Fitting a minibinder to a GntR family regulator

A protein surface that mixes oily and polar groups poses a problem of compromise. A binder gains by covering the nonpolar side chains, but pays for any polar group it takes away from water and leaves without a partner. The target here, a GntR family transcriptional regulator from Alphaproteobacteria, presents such a surface: a largely helical site where leucine, isoleucine, methionine and tryptophan lie among glutamates, asparagines and arginines. All structures and outcomes described here are computed, and none has been measured.

The target sequence is: MDDEILQQSEFAHYIGREAETARAIEEDIIFGRLPPGTRLVEDTLLARFGGTRHLIRQALVQLERTGLVVRERNKSAVVRTLSIDEVNKIYEIRELLHRKAAMLIRLPAKETLIERLSVIQASYERHAAEGNLRGVHEANDLFHLTMFAECGNEYLLEEIRRFMLLSLPVRAGSIADAGMRTISTEHHRLMINMLRGRDNWLLAELCVAHLNPSRQHYLERAGMASPLR

The starting minibinder is: DVRRYIRAVVDNFKETDDDDDFFDDESMILVLSSLLIGKDVSLDLEEFREAYKKHKKEKGLEASAENILDFYDEYKEER

Predicted structure:
């Protein structure tokens, strides 16, 4: 499977000439090279990523739209930081959206969906074994969006996608953690098996339960570093 | 309620015949612990898994939904 084809899928988050630059900045945020709270100074970004100031500004607009970057009063862009309260609120919505989508998937799923998810999961596992965290991240998103696209409600799918992006600071630590990738592998394989079954309630509860390991991993590290309220 | 949830998951797995990797002891403990933590977010996944593995070894138990659920009830009462 060509990884470039996966990045160009119908679920791409960034478009236009600035897509490469936006994706490169996103990768730095996800993998800790631009930590939460980091000020994104245009001159620094230009020196690091090249291009023009216009291209950098357009990339930052796309990152603001996805929620990875926020503007402060002085108009500097900053890598978004999520408080414990914000994480809990985002995940309340994620649970609602994922449970509903899982309930709407017609079960047993068609073999073509099972085959697609199995290929995506094999790619996830290959990238994890190679230490290719970008590949892990992209395969994870493709897995969940491919599965939930079967809910038949494109508006629900769009909200799932939006909240996946909002939760990316939480999920980034899990992507980088080998233990968390192992847990995700087991959950993804379990989801594929439940798609062969007939019980939407079980699928929905697994999809909801799947959200908690990364959330808990993030909150534990936040609690160890400093008290969060 | 948690017992019903976990038993339903286990029963759904029994309808598939080709996923031996999901039913080895380590995988079963990981999956069941993850689902329990999803229902009781006050628990730490790694602490619970290691506590159950120790309990299982000390008692000579088979990996099963009933054994992990019995342990979970006792474990949460101590917390």
């Amino acid at each position: 499977m060509d990884d470039e084809i996966l990045q160009q899928s119908e679920f791409a988050h960034y478009i236009g000439r600035e897509a490469e630059t936006a994706r490169a900045i996103e990768e730095d945020i996800i993998f800790g090279r631009l930590p939460p709270g980091t000020r994104l100074v245009e001159d620094t970004l230009l020196a690091r990523f090249g291009g023009t100031r216009h291209l950098i500004r357009q990339a930052l607009v796309q990152l603001e739209r996805t929620g990875l970057v926020v503007r402060e009063r002085n108009k500097s862009a900053v890598v978004r930081t999520l408080s414990i309260d914000e994480v809990n609120k985002i995940y309340e919505i994620r649970e609602l959206l994922h449970r509903k989508a899982a309930m709407l998937i017609r079960l047993p799923a068609k073999e073509t969906l099972i085959e697609r998810l199995s290929v995506i999961q094999a790619s996830y596992e290959r990238h994890a074994a190679e230490g290719n965290l970008r590949g892990v991240h992209e395969a994870n998103d493709l897995f969940h969006l491919t599965m939930f696209a079967e809910c038949g409600n494109e508006y629900l799918l769009e909200e799932i996608r939006r909240f996946m992006l909002l939760s990316l600071p939480v999920r980034a630590g899990s992507i980088a953690d080998a233990g968390m990738r192992t847990i995700s592998t087991e959950h993804h394989r379990l989801m594929i098996n439940m798609l062969r079954g007939r019980d939407n309630w079980l699928l929905a509860e697994l999809c909801v339960a799947h959200l908690n390991p990364s959330r808990q991993h993030y909150l534990e590290r936040a609690g160890m570093a400093s008290p969060l309220r | 309620d948690v017992r019903r949830y976990i038993r339903a998951v286990v029963d759904n797995f029994k309808e598939t015949d080709d996923d031996d990797d999901f039913f080895d002891d380590e995988s079963m403990i990981l999956v069941l612990s993850s689902l329990l933590i999803g229902k009781d977010v006050s628990l730490d996944l790694e602490e619970f898994r290691e506590a159950y593995k120790k309990h299982k070894k000390e008692k000579g138990l088979e990996a099963s939904a009933e054994n992990i659920l019995d342990f979970y009830d006792e474990y949460k009462e101590e917390r």

The binder has 79 residues, and every higher number below belongs to the target. Each design is made from the best design so far, initially the starting binder, and compared with it.

The first design is A8Y+L30F+S34G. On the binder, A8 rests against the target's L202, L30 lies on T182 and I183, and S34 grazes I183 and H187. Introduced together, the replacements produce a predicted loss in binding. No reliable pose emerges. The aromatic rings may crowd the interface, or glycine may loosen the second helix, but these effects cannot be separated.

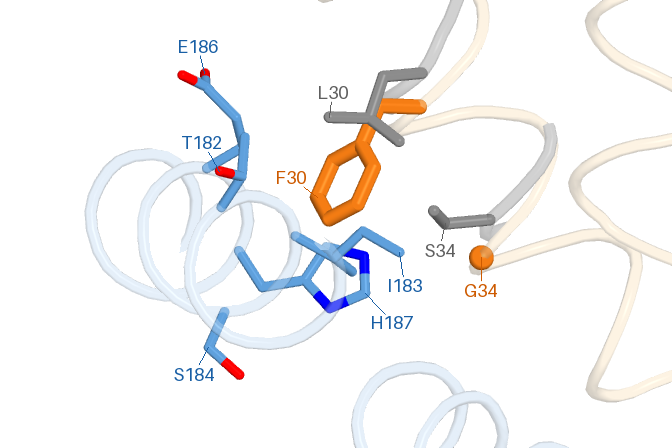
L30F and S34G are laid onto the earlier pose near T182, I183 and H187, with old side chains gray, new ones orange and target residues blue. Throughout, dashed lines are the polar contacts of just the one model drawn; only those that persist from model to model count as bonds in the text.

In F13R+V41S+L43T, the outgoing F13 covers L190 and N193, V41 brushes N212 and Q216, and the L43 backbone hydrogen-bonds to Q216. With these replacements included, the binder is expected to underperform the best design so far. Its placement becomes uncertain. All three make the binder more polar, and a charged arginine is plausibly a poor cover for L190.

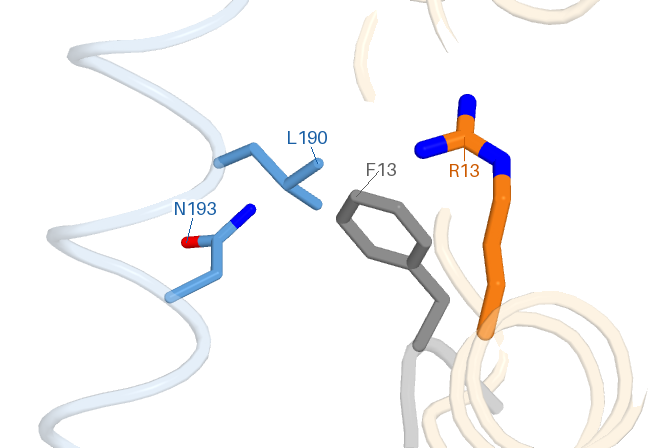
F13R is laid onto the earlier pose beside L190 and N193.

V31I+G38A alters the second helix, where V31 contacts E186 and the G38 backbone hydrogen-bonds to N212. Swapped in, the pair boosts predicted binding, and both are carried forward. The binder shifts, giving up contacts at A8 and F22. I31 now meets L190, a better chemical match than glutamate, while A38 keeps the backbone bond and adds packing on A209 and P213. Either nonpolar contact could explain the gain.

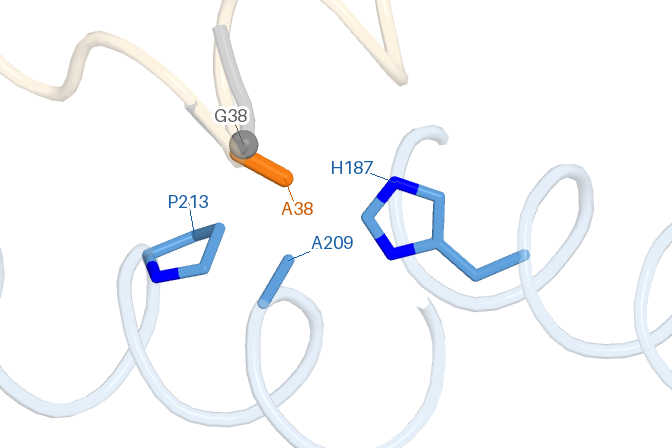
G38A is shown near H187, A209 and P213, with the old binder laid onto the new pose.

Next comes Y5V+T16Y+K39L. Y5 lies on W201, L202 and E205 and hydrogen-bonds to the target backbone, T16 hydrogen-bonds to N193, and K39 touches A209 and forms a salt bridge with E205. The predicted direction of binding is upward, and all three are kept. In a shifted pose, V5 holds W201 and E205, Y16 lies against R196 and G197, and L39 just reaches A209. R4 gains W201, A8 regains L202, and N12 bonds to the N193 backbone. Better seating of the first helix appears to outweigh the lost polar bonds.

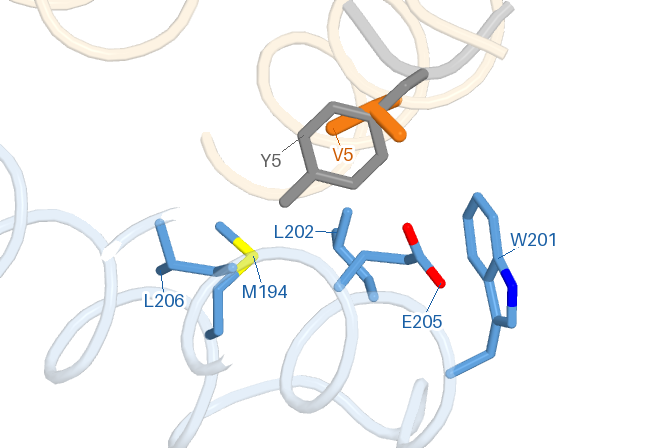
Y5V is shown with W201, L202, E205 and L206.

F13Q+A38H replaces the ring on L190 and N193 and the methyl group on A209 and P213. The pair produces a loss in computed binding. H38 keeps its neighbors and hydrogen-bonds to N212, but Q13 makes no lasting contact. The binder's V9 and N12 also lose interactions, although F23 and S27 gain some. A weakened hold by the first helix is a likely cause.

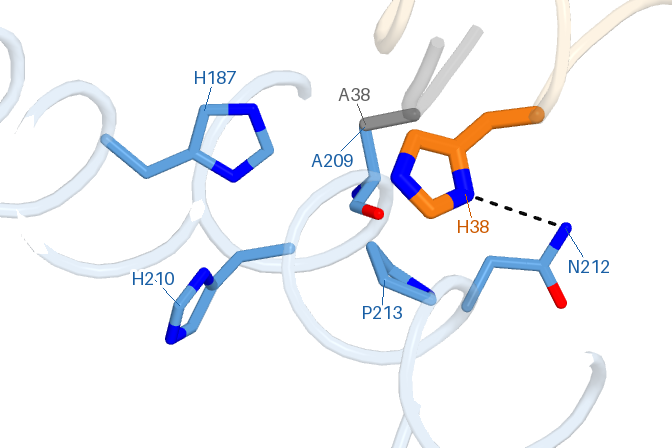
A38H is shown with A209, N212 and P213.

I31H+L35N changes two binder residues that both lean on L190. As long as this pair is included, the binder is predicted to fall far short of the best design so far. No dependable pose is found. Polar side chains would find no hydrogen-bonding partner on a leucine side chain, which probably makes their burial costly.

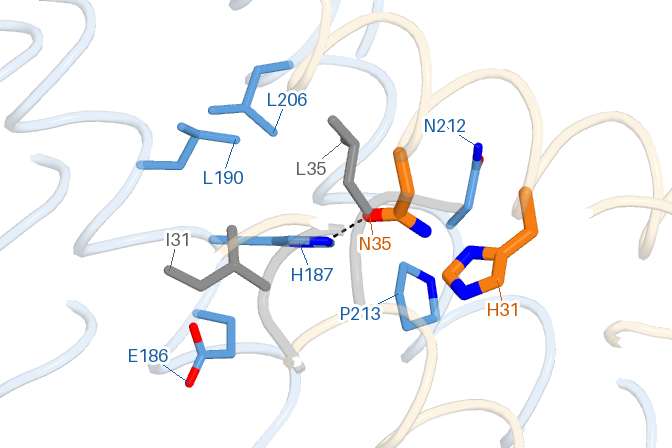
L35N and I31H are shown with E186, H187, L190 and L206.

In S34G+A38Y, the original serine now packs against I183 and E186, with a backbone hydrogen bond to H187, while the alanine sits on A209 and P213. The change severely impairs predicted binding, and the complex has no well-defined arrangement. Tyrosine may be too large for its place, and glycine removes packing while making the helix more flexible.

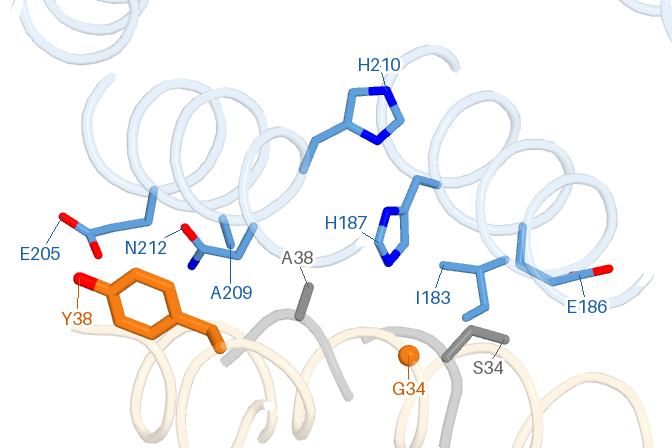
A38Y and S34G are laid onto the earlier pose near I183, H187, A209 and N212.

Y16F+A38Q+L45V alters the contacts of Y16 with R196 and G197, A38 with A209, P213 and N212, and L45 with I183. Predicted binding moves sharply downward. The binder shifts, and neither F16 nor V45 keeps a steady hold. Q38 hydrogen-bonds to E205 and packs on V208 and A209, but leaves N212 and P213. The longer side chain may displace the binder, and valine may be too short to reach I183.

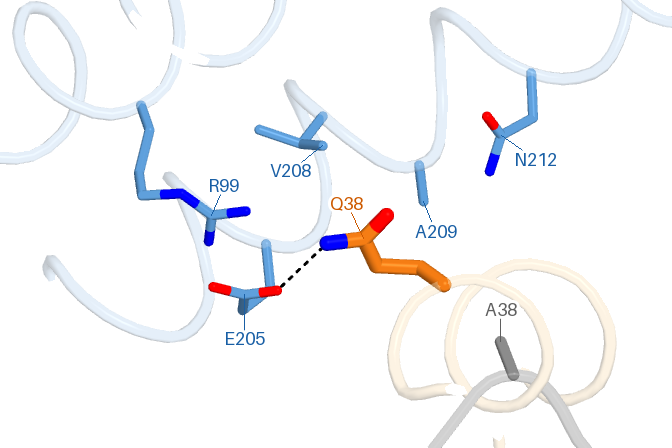
A38Q is shown near E205, V208, A209 and N212, with the old binder laid onto the new pose.

D18E lengthens a binder loop residue that has no regular contact with the target. Introduced alone, it produces no net change in predicted binding and is not kept. E18 likewise stays clear of the target, as might be expected when the charge is unchanged and the side chain grows so little.

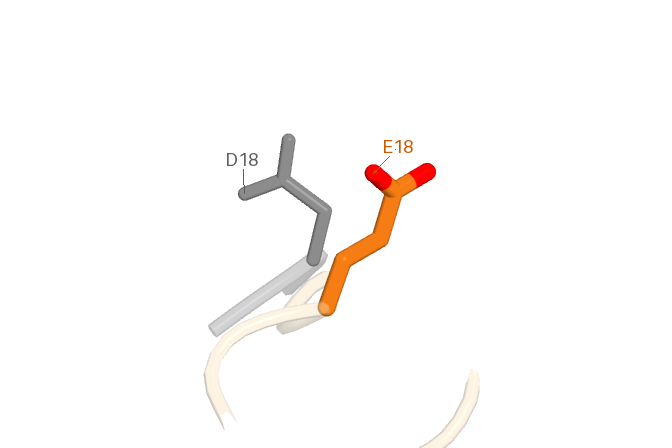
D18E is shown with no target residue close enough to be drawn.

R4K+F13M+S34M involves R4 on W201, F13 on L190 and N193, and S34 against I183, E186 and H187. With these replacements, the binder is expected to underperform the best design so far by a wide margin. It cannot be placed with confidence. Methionine at 34 is the largest increase in size and may not fit, though the other two could contribute.

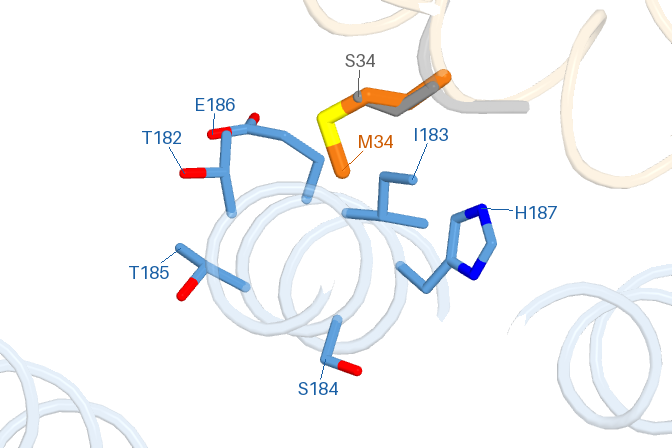
S34M is laid onto the earlier pose near I183, E186 and H187.

A8F+I31L changes the alanine facing L202 and the isoleucine facing L190. Swapped in, the pair greatly impairs modelled binding, and no credible pose remains. Both new residues are nonpolar, so shape is the likelier problem. As with tyrosine earlier, a ring at position 8 may hold the helix away from L202, although leucine's different branching could also matter.

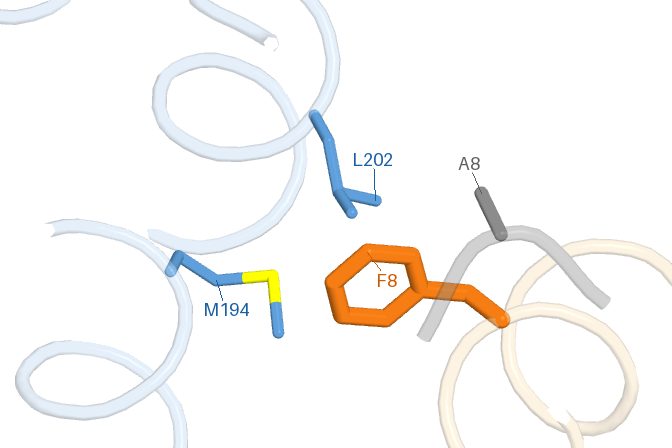
A8F is laid onto the earlier pose beside M194 and L202.

Y16H+A38G trims the residue on R196 and G197 and the one on A209 and P213. The computed direction is steeply downward. H16 has no stable contact, G38 only skims A209 and N212, and N12 loses its hydrogen bonds to N193. The loss probably reflects thinner packing at both places. Neither histidine nor phenylalanine has held tyrosine's contacts, but each arrived alongside a change at 38.

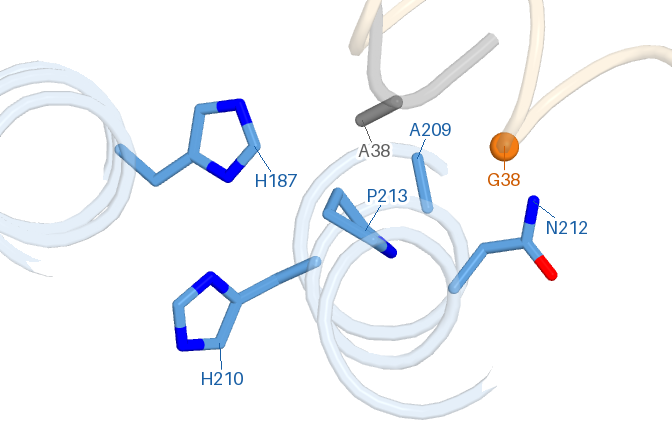
A38G is shown with A209, N212 and P213.

In F13L+D17S+E77A, F13 covers L190 and N193, D17 lightly touches N193, and E77 lies away from the interface. Together the replacements produce a predicted gain in binding and are carried forward. L13 and S17 keep much the same contacts, and A77 makes none. The binder's I37 gains I183, while N12 loses a hydrogen bond to N193. Leucine may fit more snugly, or removing two negative charges may help; the contacts do not settle the matter.

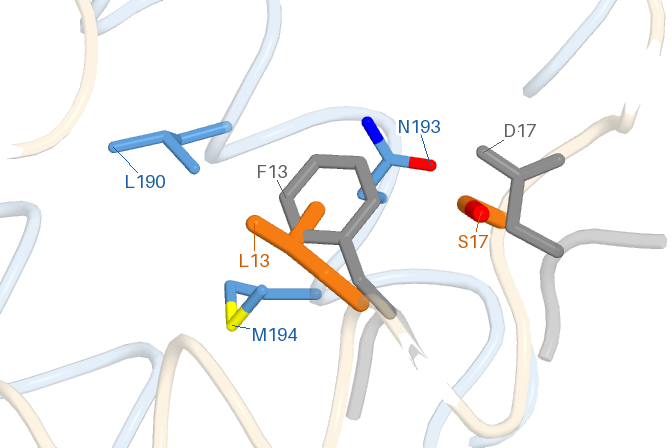
F13L and D17S are shown with L190, N193 and M194.

A8V+L13I+S34D alters the residues facing L202, L190 and N193, and the patch of I183, E186 and H187, respectively. With all three included, the binder is predicted to trail the best design so far by a long way. No trustworthy pose is obtained. Aspartate would put a negative charge beside E186, and beta-branched valine and isoleucine add bulk close to the helix backbone.

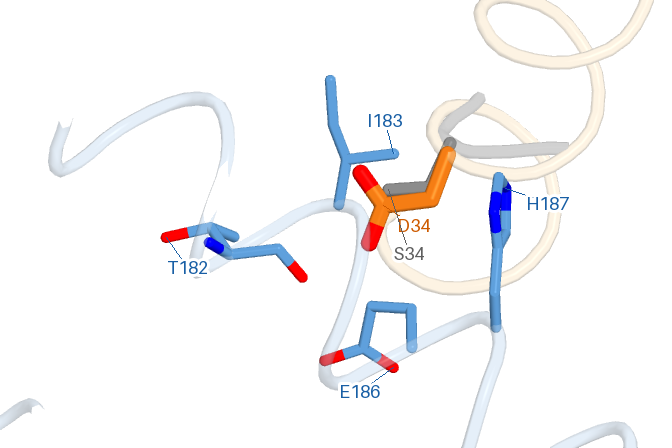
S34D is laid onto the earlier pose near I183, E186 and H187.

S34I changes only the serine that lies against I183 and E186 and bonds through its backbone to H187. The replacement severely impairs predicted binding, leaving no convincing pose. Here position 34 alone is responsible. The helix probably approaches too closely to admit a bulky residue, and the glycine, methionine and aspartate designs, though less clear-cut, agree with a narrow preference for serine.

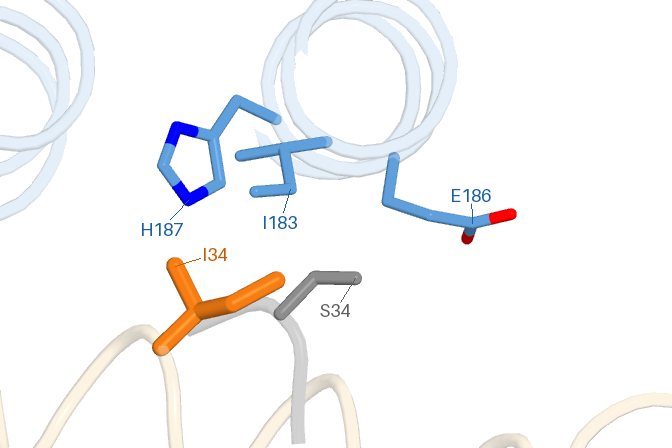
S34I is shown with I183, E186 and H187.

L45F replaces a leucine in the binder's third helix that touches I183. Predicted binding moves upward, and the replacement is kept. F45 retains I183 and also reaches T182. The larger ring probably covers more nonpolar surface, consistent with the contact lost by the shorter valine.

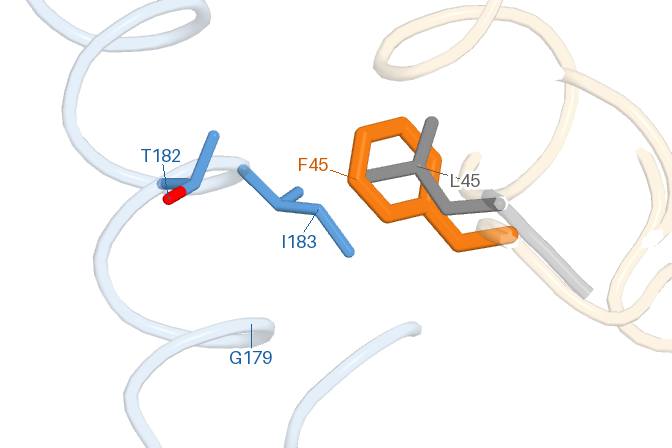
L45F is shown with G179, T182 and I183.

V5F+A38G+V41G changes V5 on W201 and E205, A38 on A209 and P213, and V41 on N212 and Q216. Introduced into the best design so far, it produces a loss in predicted binding. F5 extends to L202 and L206, but V9 moves off L202 and L13 loses N193 and M194. G38 keeps only its backbone bond, and G41 scarcely reaches the target. The ring's extra contacts apparently cannot offset the packing lost elsewhere.

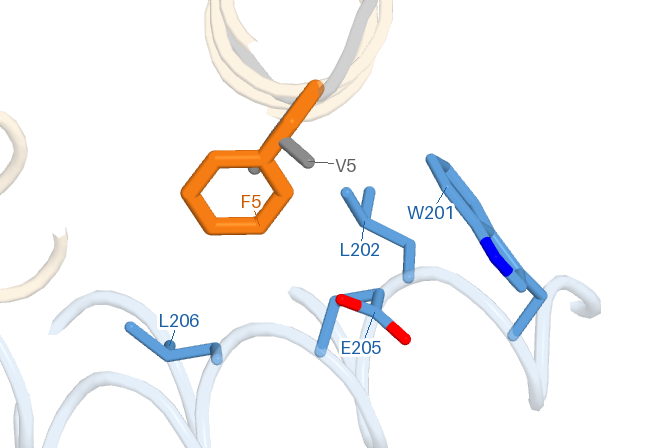
V5F is shown with W201, L202, E205 and L206.

The best design overall carries Y5V+F13L+T16Y+D17S+V31I+G38A+K39L+L45F+E77A. It has a confidently modelled interface and is predicted to bind far better than the starting binder.

Its sequence is: DVRRVIRAVVDNLKEYSDDDDFFDDESMILILSSLLIALDVSLDFEEFREAYKKHKKEKGLEASAENILDFYDEYKAER

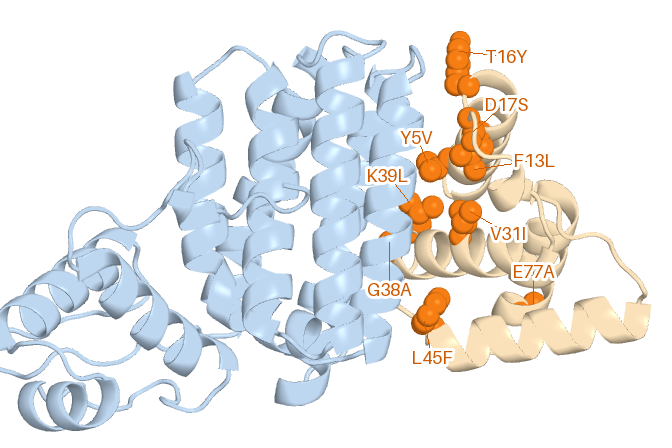
The final complex is shown with the target pale blue, the binder pale orange and side chains that differ from the start as orange spheres.

For this target, the predictions favor nonpolar side chains sized to their places. On the binder's first helix, V5 and R4 cover W201, a small A8 joins V9 and N12 on L202, and L13 covers L190, N193 and M194. Y16 lies along R196, G197 and R198, and nearby D18 forms a salt bridge with R196 in the final model. On the second helix, the favored residues are isoleucine at 31 against L190, serine at 34 beside I183, E186 and H187, and alanine at 38 against A209 and P213, with the last two making backbone hydrogen bonds. Beyond it, V41 rests on N212 and Q216, and an aromatic ring at 45 covers T182 and I183.

The predictions disfavor added bulk at 8, 34 and 38, glycine at 34 and 38, and polar side chains at 13, 31 and 35, around L190. The evidence is firmest against isoleucine at 34 and for phenylalanine at 45, each tested alone. The other preferences are inferred from replacements made in combination.